Interviewer: The target is a YpoC-like domain-containing protein: MPNKLQKIPAAFLFPPFDKECEGFITFNETSQLVEVLQDEPFYYDIFFNLNQASSYKPWETPTFVLQEIFEVQRSLIDQIKEGFRSRKPNKDLLIKLLSLFIICLFWLNKQPVKSLDIKGMEIDKLLRKPVNCEERLIFILKKPTQYHAFIQLEQLFIELEKIYVKALALKQLL

The starting design is a 76-residue minibinder: SRFFEEAEAQGESPEVQAAVNLIQYLYRRYRESGDQAFARLLKAALEVQAEELMRQLPEDHPFYQEGRELLEELSQ

Predicted complex (target, then binder):
């Protein structure tokens, strides 16, 4: 498909997620899934919101894509830790880690992210989630680039991975 | 060579490939983290997948032998 510049829906333009995209997104089908997610984690969710003709919906068959994201987030966490150790934390990587957690959370529940307004996400209605997930995400969102927010987000990812593998072992994600 | 390492290359059914992928993922995560939660989940997955696949695979299929070997390793 040709590269088309499209306006990102208002539902995805909430702080801190609105700073990297400047309100527009380009759809590019030539990249591998992991590369697409590293550039724009909400690519598939935004594209689904804008163009319901998209054939690929990762949340419908999340088994392998979630494994790839869990590997990517571990590498990203290592880079973020190095930033804190050198007293040069990378705010863009921290926001990317948070974005990856959100898509993993929703895709694990077989649904797209429809909004980045945390109170509108209805996290309390998700079947598969870490304990107190909404409250912990609200805590992170107060100061999303601070060390304590990062520590909480790392714990949330560890808990989410264990929920994911339990669901796989019980044949609940096919 | 072990069946679990070759299942995707051998053209096994999607259900068998998914079972092997889960087992290998859990084994890697256990070895990397040392977290016993992954070992317990791996044991559970081996038991569930063995039962589920009985309808597709002969009882002498290498999946079952390698699964038993892995369960024995986890018991040490």
């Amino acid at each position: 498909m040709p590269n088309k510049l499209q306006k990102i829906p208002a539902a995805f333009l909430f702080p801190p997620f609105d700073k990297e995209c400047e309100g527009f997104i380009t759809f590019n089908e030539t990249s591998q899934l992991v590369e697409v997610l590293q550039d724009e984690p909400f690519y598939y969710d935004i594209f689904f919101n804008l163009n319901q003709a998209s054939s690929y919906k990762p949340w419908e068959t999340p088994t392998f894509v979630l494994q790839e994201i869990f590997e990517v987030q571990r590498s990203l966490i290592d880079q973020i830790k190095e930033g804190f150790r050198s007293r040069k934390p990378n705010k863009d990587l921290l926001i990317k880690l948070l974005s990856l957690f959100i898509i993993c959370l929703f895709w694990l529940n077989k649904q797209p992210v429809k909004s980045l307004d945390i109170k509108g996400m209805e996290i309390d209605k998700l079947l598969r989630k870490p304990v107190n997930c909404e409250e912990r995400l609200i805590f992170i969102l107060k100061k999303p680039t601070q060390y304590h927010a990062f520590i909480q987000l790392e714990q949330l990812f560890i808990e989410l991975e264990k929920i994911y593998v339990k669901a796989l072992a019980l044949k609940q994600l096919l | 060579s072990r069946f679990f390492e070759e299942a995707e290359a051998q053209g096994e059914s999607p259900e068998v490939q998914a079972a092997v992928n889960l087992i290998q993922y859990l084994y890697r995560r256990y070895r990397e983290s040392g977290d016993q939660a992954f070992a317990r989940l791996l044991k559970a997955a081996l038991e569930v997948q063995a039962e589920e696949l009985m309808r597709q695979l002969p009882e002498d299929h290498p999946f079952y032998q390698e699964g038993r070997e892995l369960l024995e390793e986890l018991s040490q």

Where do they meet?

Designer: On a mostly helical target surface, where nonpolar Phe64, Val165, Leu168 and Ala169 lie alongside charged Glu71, Arg74, Glu161, Lys162 and Lys171. The binder faces it with two helices and their connecting loop. All structures and binding outcomes here are predictions, untested by experiment.

Interviewer: What does Leu22→Val do in the binder's first helix?

Designer: It ranks better and becomes the incumbent. The shorter side chain keeps the target's Leu168 but loses Ala169, and binder Phe38 leaves target Lys162. Those losses don't explain the gain.

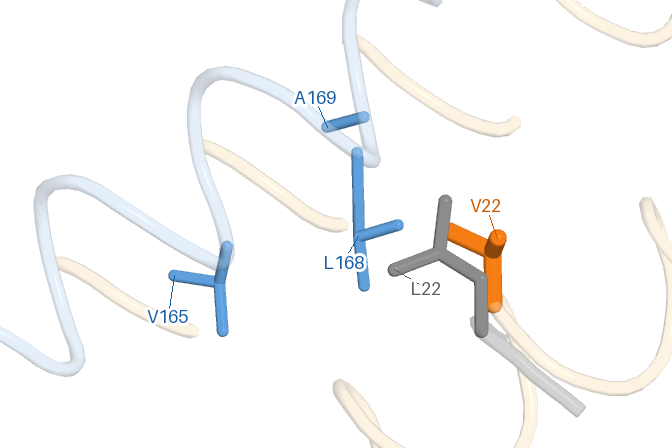
Leu22→Val, with the old side chain gray, the new one orange, and target Val165, Leu168 and Ala169 blue. Dashes in these pictures mark polar contacts in a single prediction; a bond that most other predictions lack is treated as absent in the text.

Interviewer: And Ala37→Gly, in the second helix?

Designer: Computed binding goes down. Alanine only grazes target Lys162, and glycine has no lasting contact. Glycine's flexibility may also weaken the helix, so alanine stays.

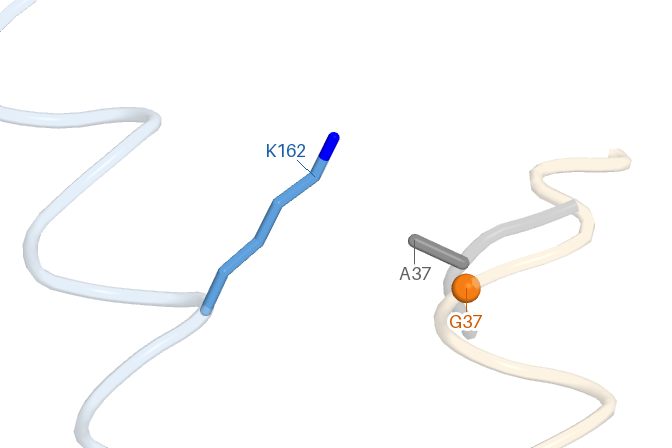
Ala37→Gly beside target Lys162.

Interviewer: What about Val22→Arg?

Designer: That mutant ranks far worse. Valine rests against target Leu168, whereas with arginine the binder can't be placed reliably. A long, charged side chain probably suits that nonpolar spot poorly.

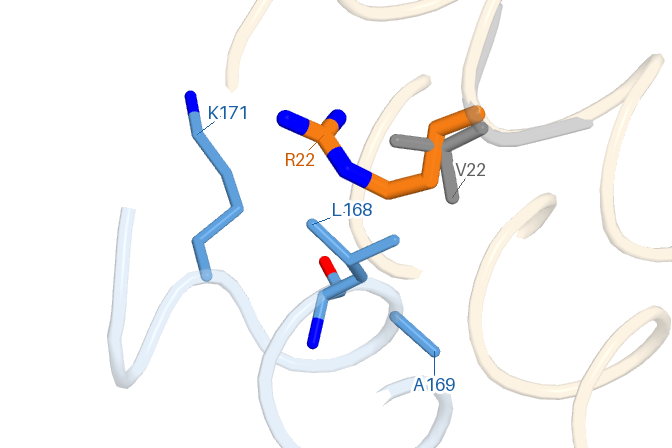
Val22→Arg laid onto the earlier pose, with target Leu168, Ala169 and Lys171.

Interviewer: How does Leu26→Glu fare, in the first helix?

Designer: It is predicted to bind much more tightly, and joins Val22 in the incumbent. Leucine lies against target Val165; glutamate lies against Leu168, and the pose shifts. Binder Ala18, Val22 and Tyr25 gain packing with target Phe64, Thr63 and Glu161, respectively. Meanwhile binder Asn21 loses target Phe64 and Gln67, and Tyr25 loses target Val165. The glutamate makes no salt bridge to the target, so the benefit may come from reseating the binder.

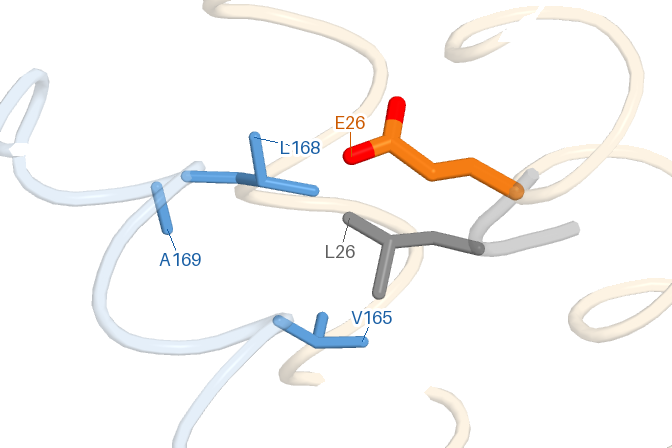
Leu26→Glu near target Val165, Leu168 and Ala169.

Interviewer: What happens with Gln49→Ile, in the second helix?

Designer: Predicted binding is far weaker, and the pose becomes uncertain. Glutamine hydrogen-bonds to the backbone of target Leu168. Isoleucine's side chain cannot, which may remove an anchor.

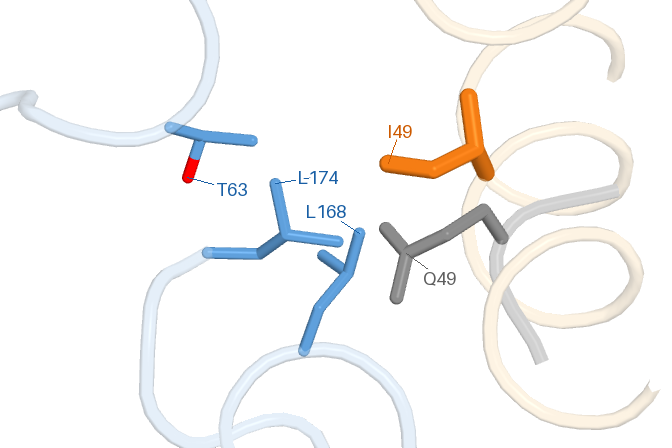
Gln49→Ile with target Thr63, Leu168 and Leu174.

Interviewer: And Arg28→Lys, in the first helix?

Designer: It ranks about the same, so the incumbent keeps arginine. Either positive side chain forms a salt bridge with target Glu71. Binder Glu32 loses its bridge to target Arg74, apparently at little cost.

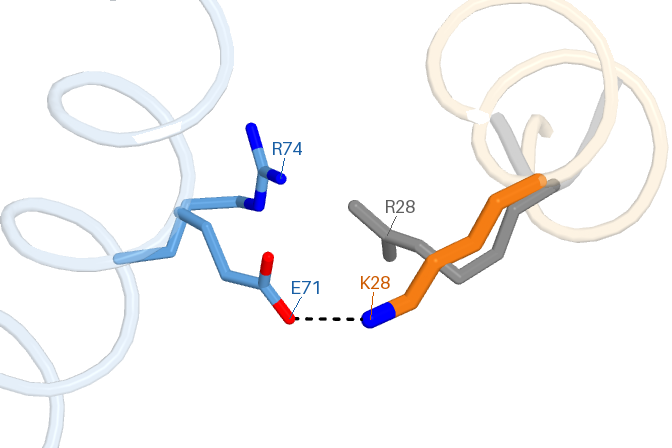
Arg28→Lys beside target Glu71 and Arg74.

Interviewer: What does Asp35→Gln do in the loop?

Designer: Computed binding drops sharply. Aspartate pairs with the positive charge of target Lys162, while neutral glutamine merely brushes that lysine and target Ile158. The missing salt bridge is the likely cause, though binder Tyr25 also loses its packing against target Glu161.

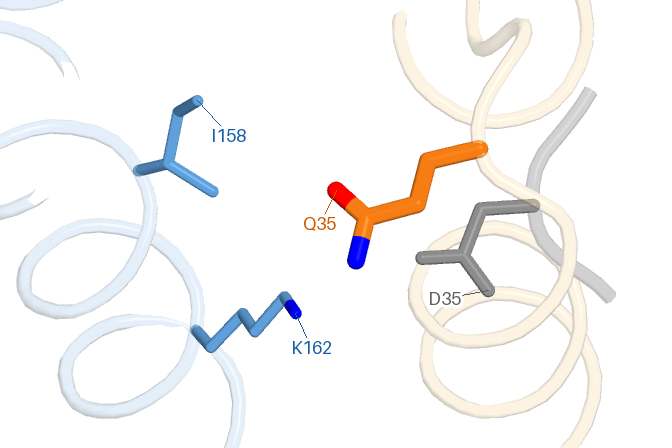
Asp35→Gln near target Ile158 and Lys162.

Interviewer: How about Arg28→Tyr?

Designer: This mutant is predicted to bind more weakly. The bridge to target Glu71 gives way to a glancing contact with Arg74, and binder Tyr25 loses both its hydrogen bond and its packing with target Glu161. Since lysine is tolerated, positive charge seems to be what counts here.

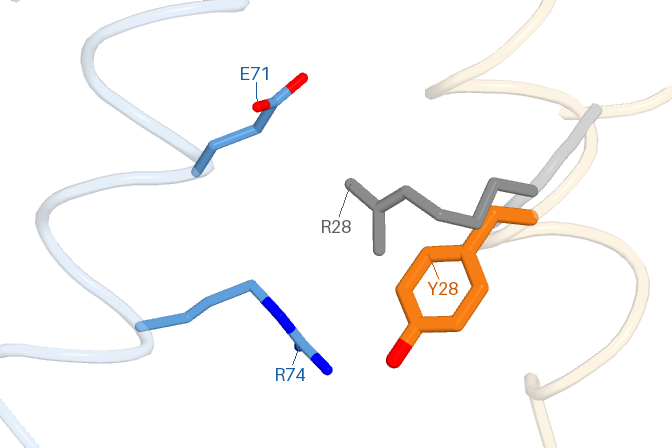
Arg28→Tyr with target Glu71 and Arg74.

Interviewer: And Tyr25→Val, on the same helix?

Designer: It ranks much worse. Tyrosine spans target Gln67, Glu161 and Tyr164 and hydrogen-bonds to Glu161. Valine reaches only target Gln67 and Glu71, and binder Glu32 loses its salt bridge. The ring's reach and its hydroxyl may both matter.

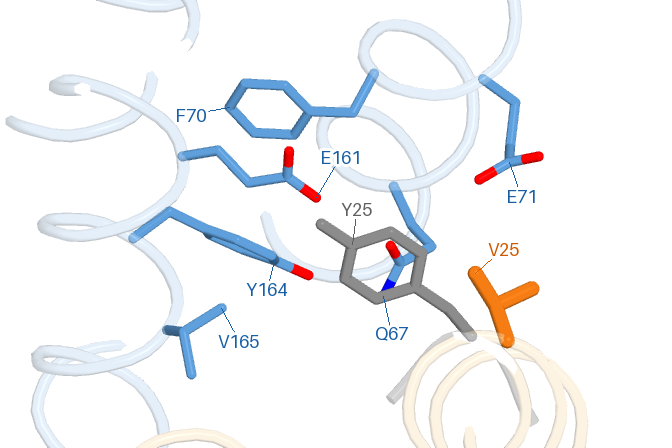
Tyr25→Val among target Gln67, Phe70, Glu71, Glu161, Tyr164 and Val165.

Interviewer: What comes of Glu26→Gln?

Designer: Predicted binding is much weaker. Packing against target Leu168 is replaced by a faint touch on Val165, and binder Tyr25 no longer presses against target Glu161. Glutamine is nearly glutamate's shape, and leucine also ranks lower, so the negative charge seems important. The contacts don't show why.

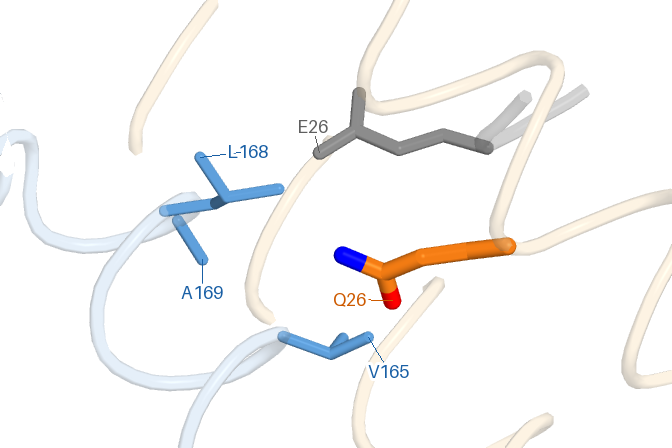
Glu26→Gln near target Val165, Leu168 and Ala169.

Interviewer: What about Leu42→Phe, in the second helix?

Designer: Computed binding goes far down. Both residues meet target Val165, but other contacts change. Binder Asn21 regains target Phe64 and Gln67, while binder Val22 and Tyr25 lose packing with target Thr63 and Glu161, and binder Glu32 loses its bridge. The bulkier ring may push the binder partway back toward its earlier seating.

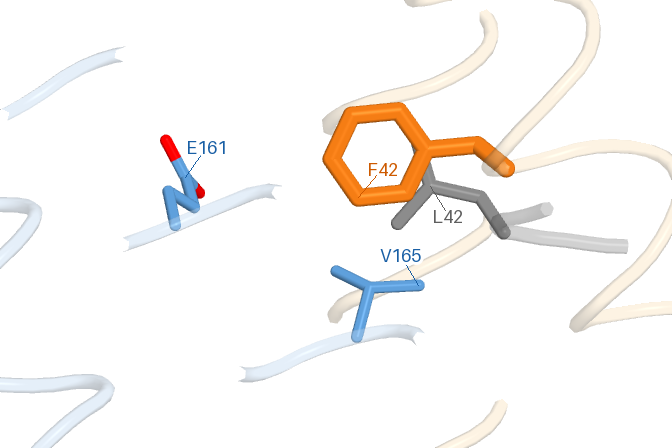
Leu42→Phe beside target Glu161 and Val165.

Interviewer: And Arg29→Gly, in the first helix?

Designer: It is predicted to bind far more weakly. Arginine bridges to target Glu161 and lies against Arg74 despite their like charges. Glycine holds neither, and binder Glu32, Phe38 and Leu41 lose target Arg74, Glu161 and Val165, respectively. Both the lost charge pair and a looser helix could contribute.

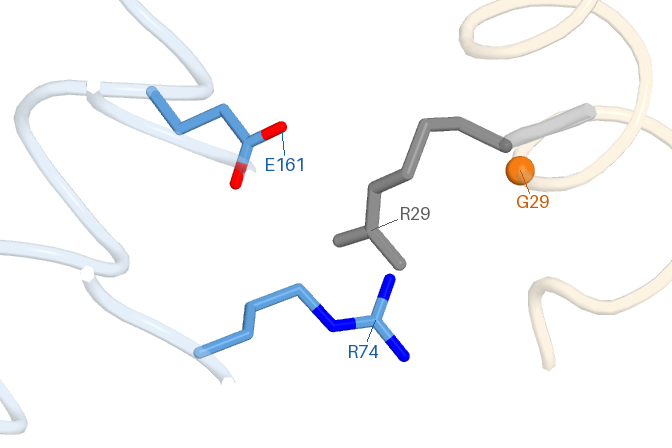
Arg29→Gly with target Arg74 and Glu161.

Interviewer: How does Phe38→Tyr do, in the second helix?

Designer: It ranks far worse, with no dependable pose. Phenylalanine nestles against target Glu161, Lys162 and Val165; even charged residues offer carbon stretches for a ring to lean on. The added hydroxyl may lack room or a hydrogen-bond partner.

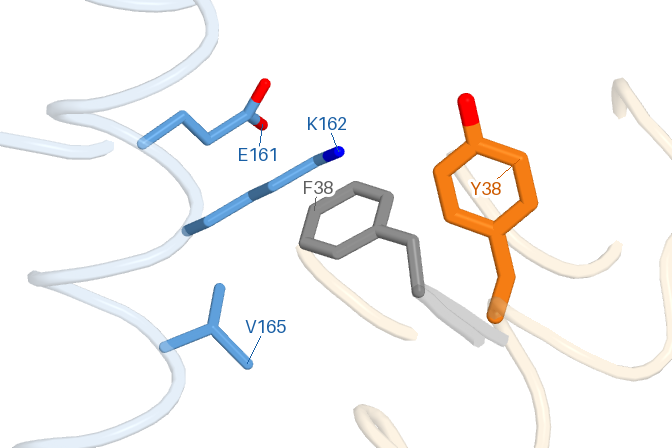
Phe38→Tyr laid onto the earlier pose, with target Glu161, Lys162 and Val165.

Interviewer: What does Tyr25→Asp give?

Designer: Much weaker predicted binding. Aspartate keeps target Gln67 and gains a bridge to Arg74, but gives up tyrosine's other contacts and puts negative charge near target Glu71 and Glu161. Binder Glu32 and Phe38 also lose target Arg74 and Glu161. As with valine, losing the ring probably hurts, here with repulsion added.

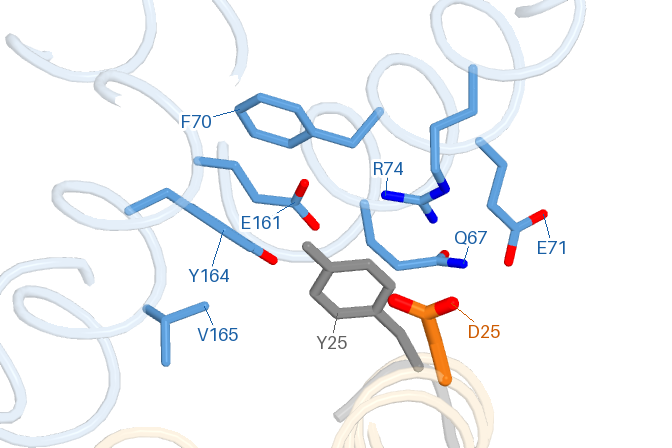
Tyr25→Asp among target Gln67, Glu71, Arg74, Glu161 and Tyr164.

Interviewer: And Arg55→Asn, in the second helix?

Designer: Computed binding falls steeply, and the binder's placement is uncertain. Arginine sits near target Lys171, a like charge, so removing it might seem helpful. The contacts leave this result unexplained.

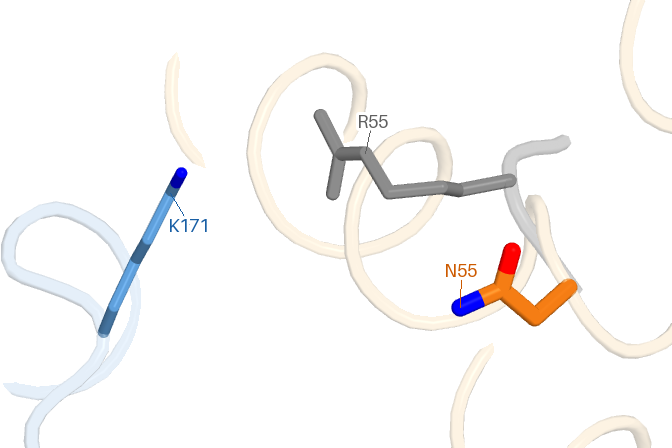
Arg55→Asn laid onto the earlier pose, with target Lys171.

Interviewer: What about Pro14→Ala, in the first helix?

Designer: Predicted binding is essentially unchanged, and proline stays. Both residues just skim target Phe64, which suggests this position contributes little.

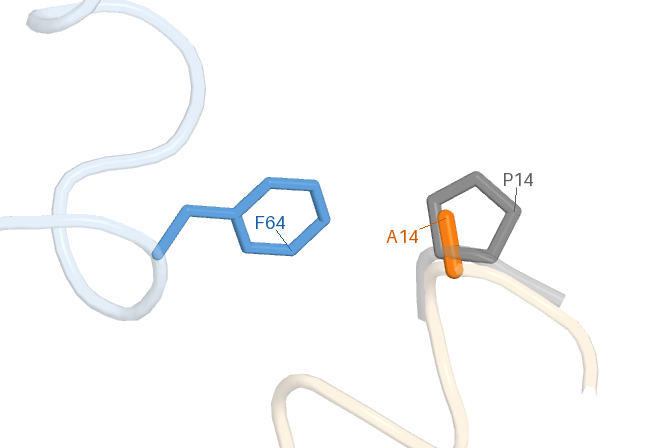
Pro14→Ala beside target Phe64.

Interviewer: And Leu42→Ala?

Designer: That mutant ranks far worse. Leucine covers target Val165, and with alanine no trustworthy pose emerges. Taken with phenylalanine, this suggests a need for a nonpolar side chain of about leucine's size.

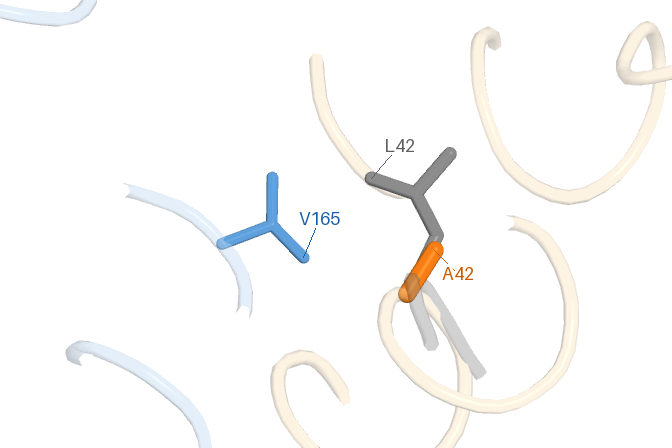
Leu42→Ala near target Val165.

Interviewer: How does Val22→Leu fare?

Designer: Computed binding goes up, making it the incumbent. Valine touches target Thr63 and Leu168; leucine keeps Leu168 and reaches Phe64 and Gln67, although binder Tyr25 and Leu41 lose packing with target Glu161 and Val165. Valine ranks better alongside Leu26, but leucine does alongside Glu26, plausibly because the shifted pose gives the longer side chain more surface to cover.

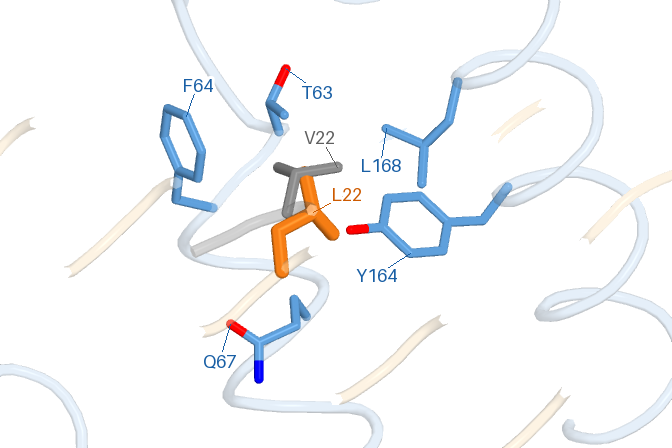
Val22→Leu among target Thr63, Phe64, Gln67, Tyr164 and Leu168.

Interviewer: Which design ranks best overall?

Designer: This one: SRFFEEAEAQGESPEVQAAVNLIQYEYRRYRESGDQAFARLLKAALEVQAEELMRQLPEDHPFYQEGRELLEELSQ

It is predicted to bind far more tightly than the start, with a confidently modelled interface. With position 22 back to leucine, its only net swap is Leu26→Glu.

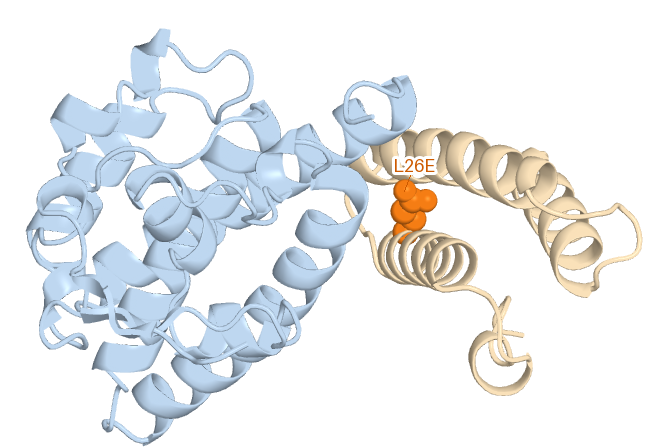
The final complex, with the target pale blue, the binder pale orange and the Leu26→Glu side chain as orange spheres.

Interviewer: So what does this target want from a binder?

Designer: The predictions favor closely fitted packing bordered by matching charges. Binder Leu22 covers target Phe64, Gln67 and Leu168, while binder Phe38 and Leu42 meet target Val165. Binder Tyr25 supplies a broad ring and a hydrogen bond to target Glu161. They also favor positive side chains at binder positions 28 and 29, facing target Glu71 and Glu161, and a negative one at 35, facing target Lys162.

Glutamate is preferred at binder position 26, perhaps for the pose it encourages, since it has no steady target contact in the final model. Binder Gln49 and Arg55 are worth keeping too, though the final contacts don't show why. The things to avoid in the binder are glycine at 29 or 37, arginine at 22, small residues at 25, an added hydroxyl at 38, a much larger or smaller residue at 42, and neutral replacements at 26, 28 or 35.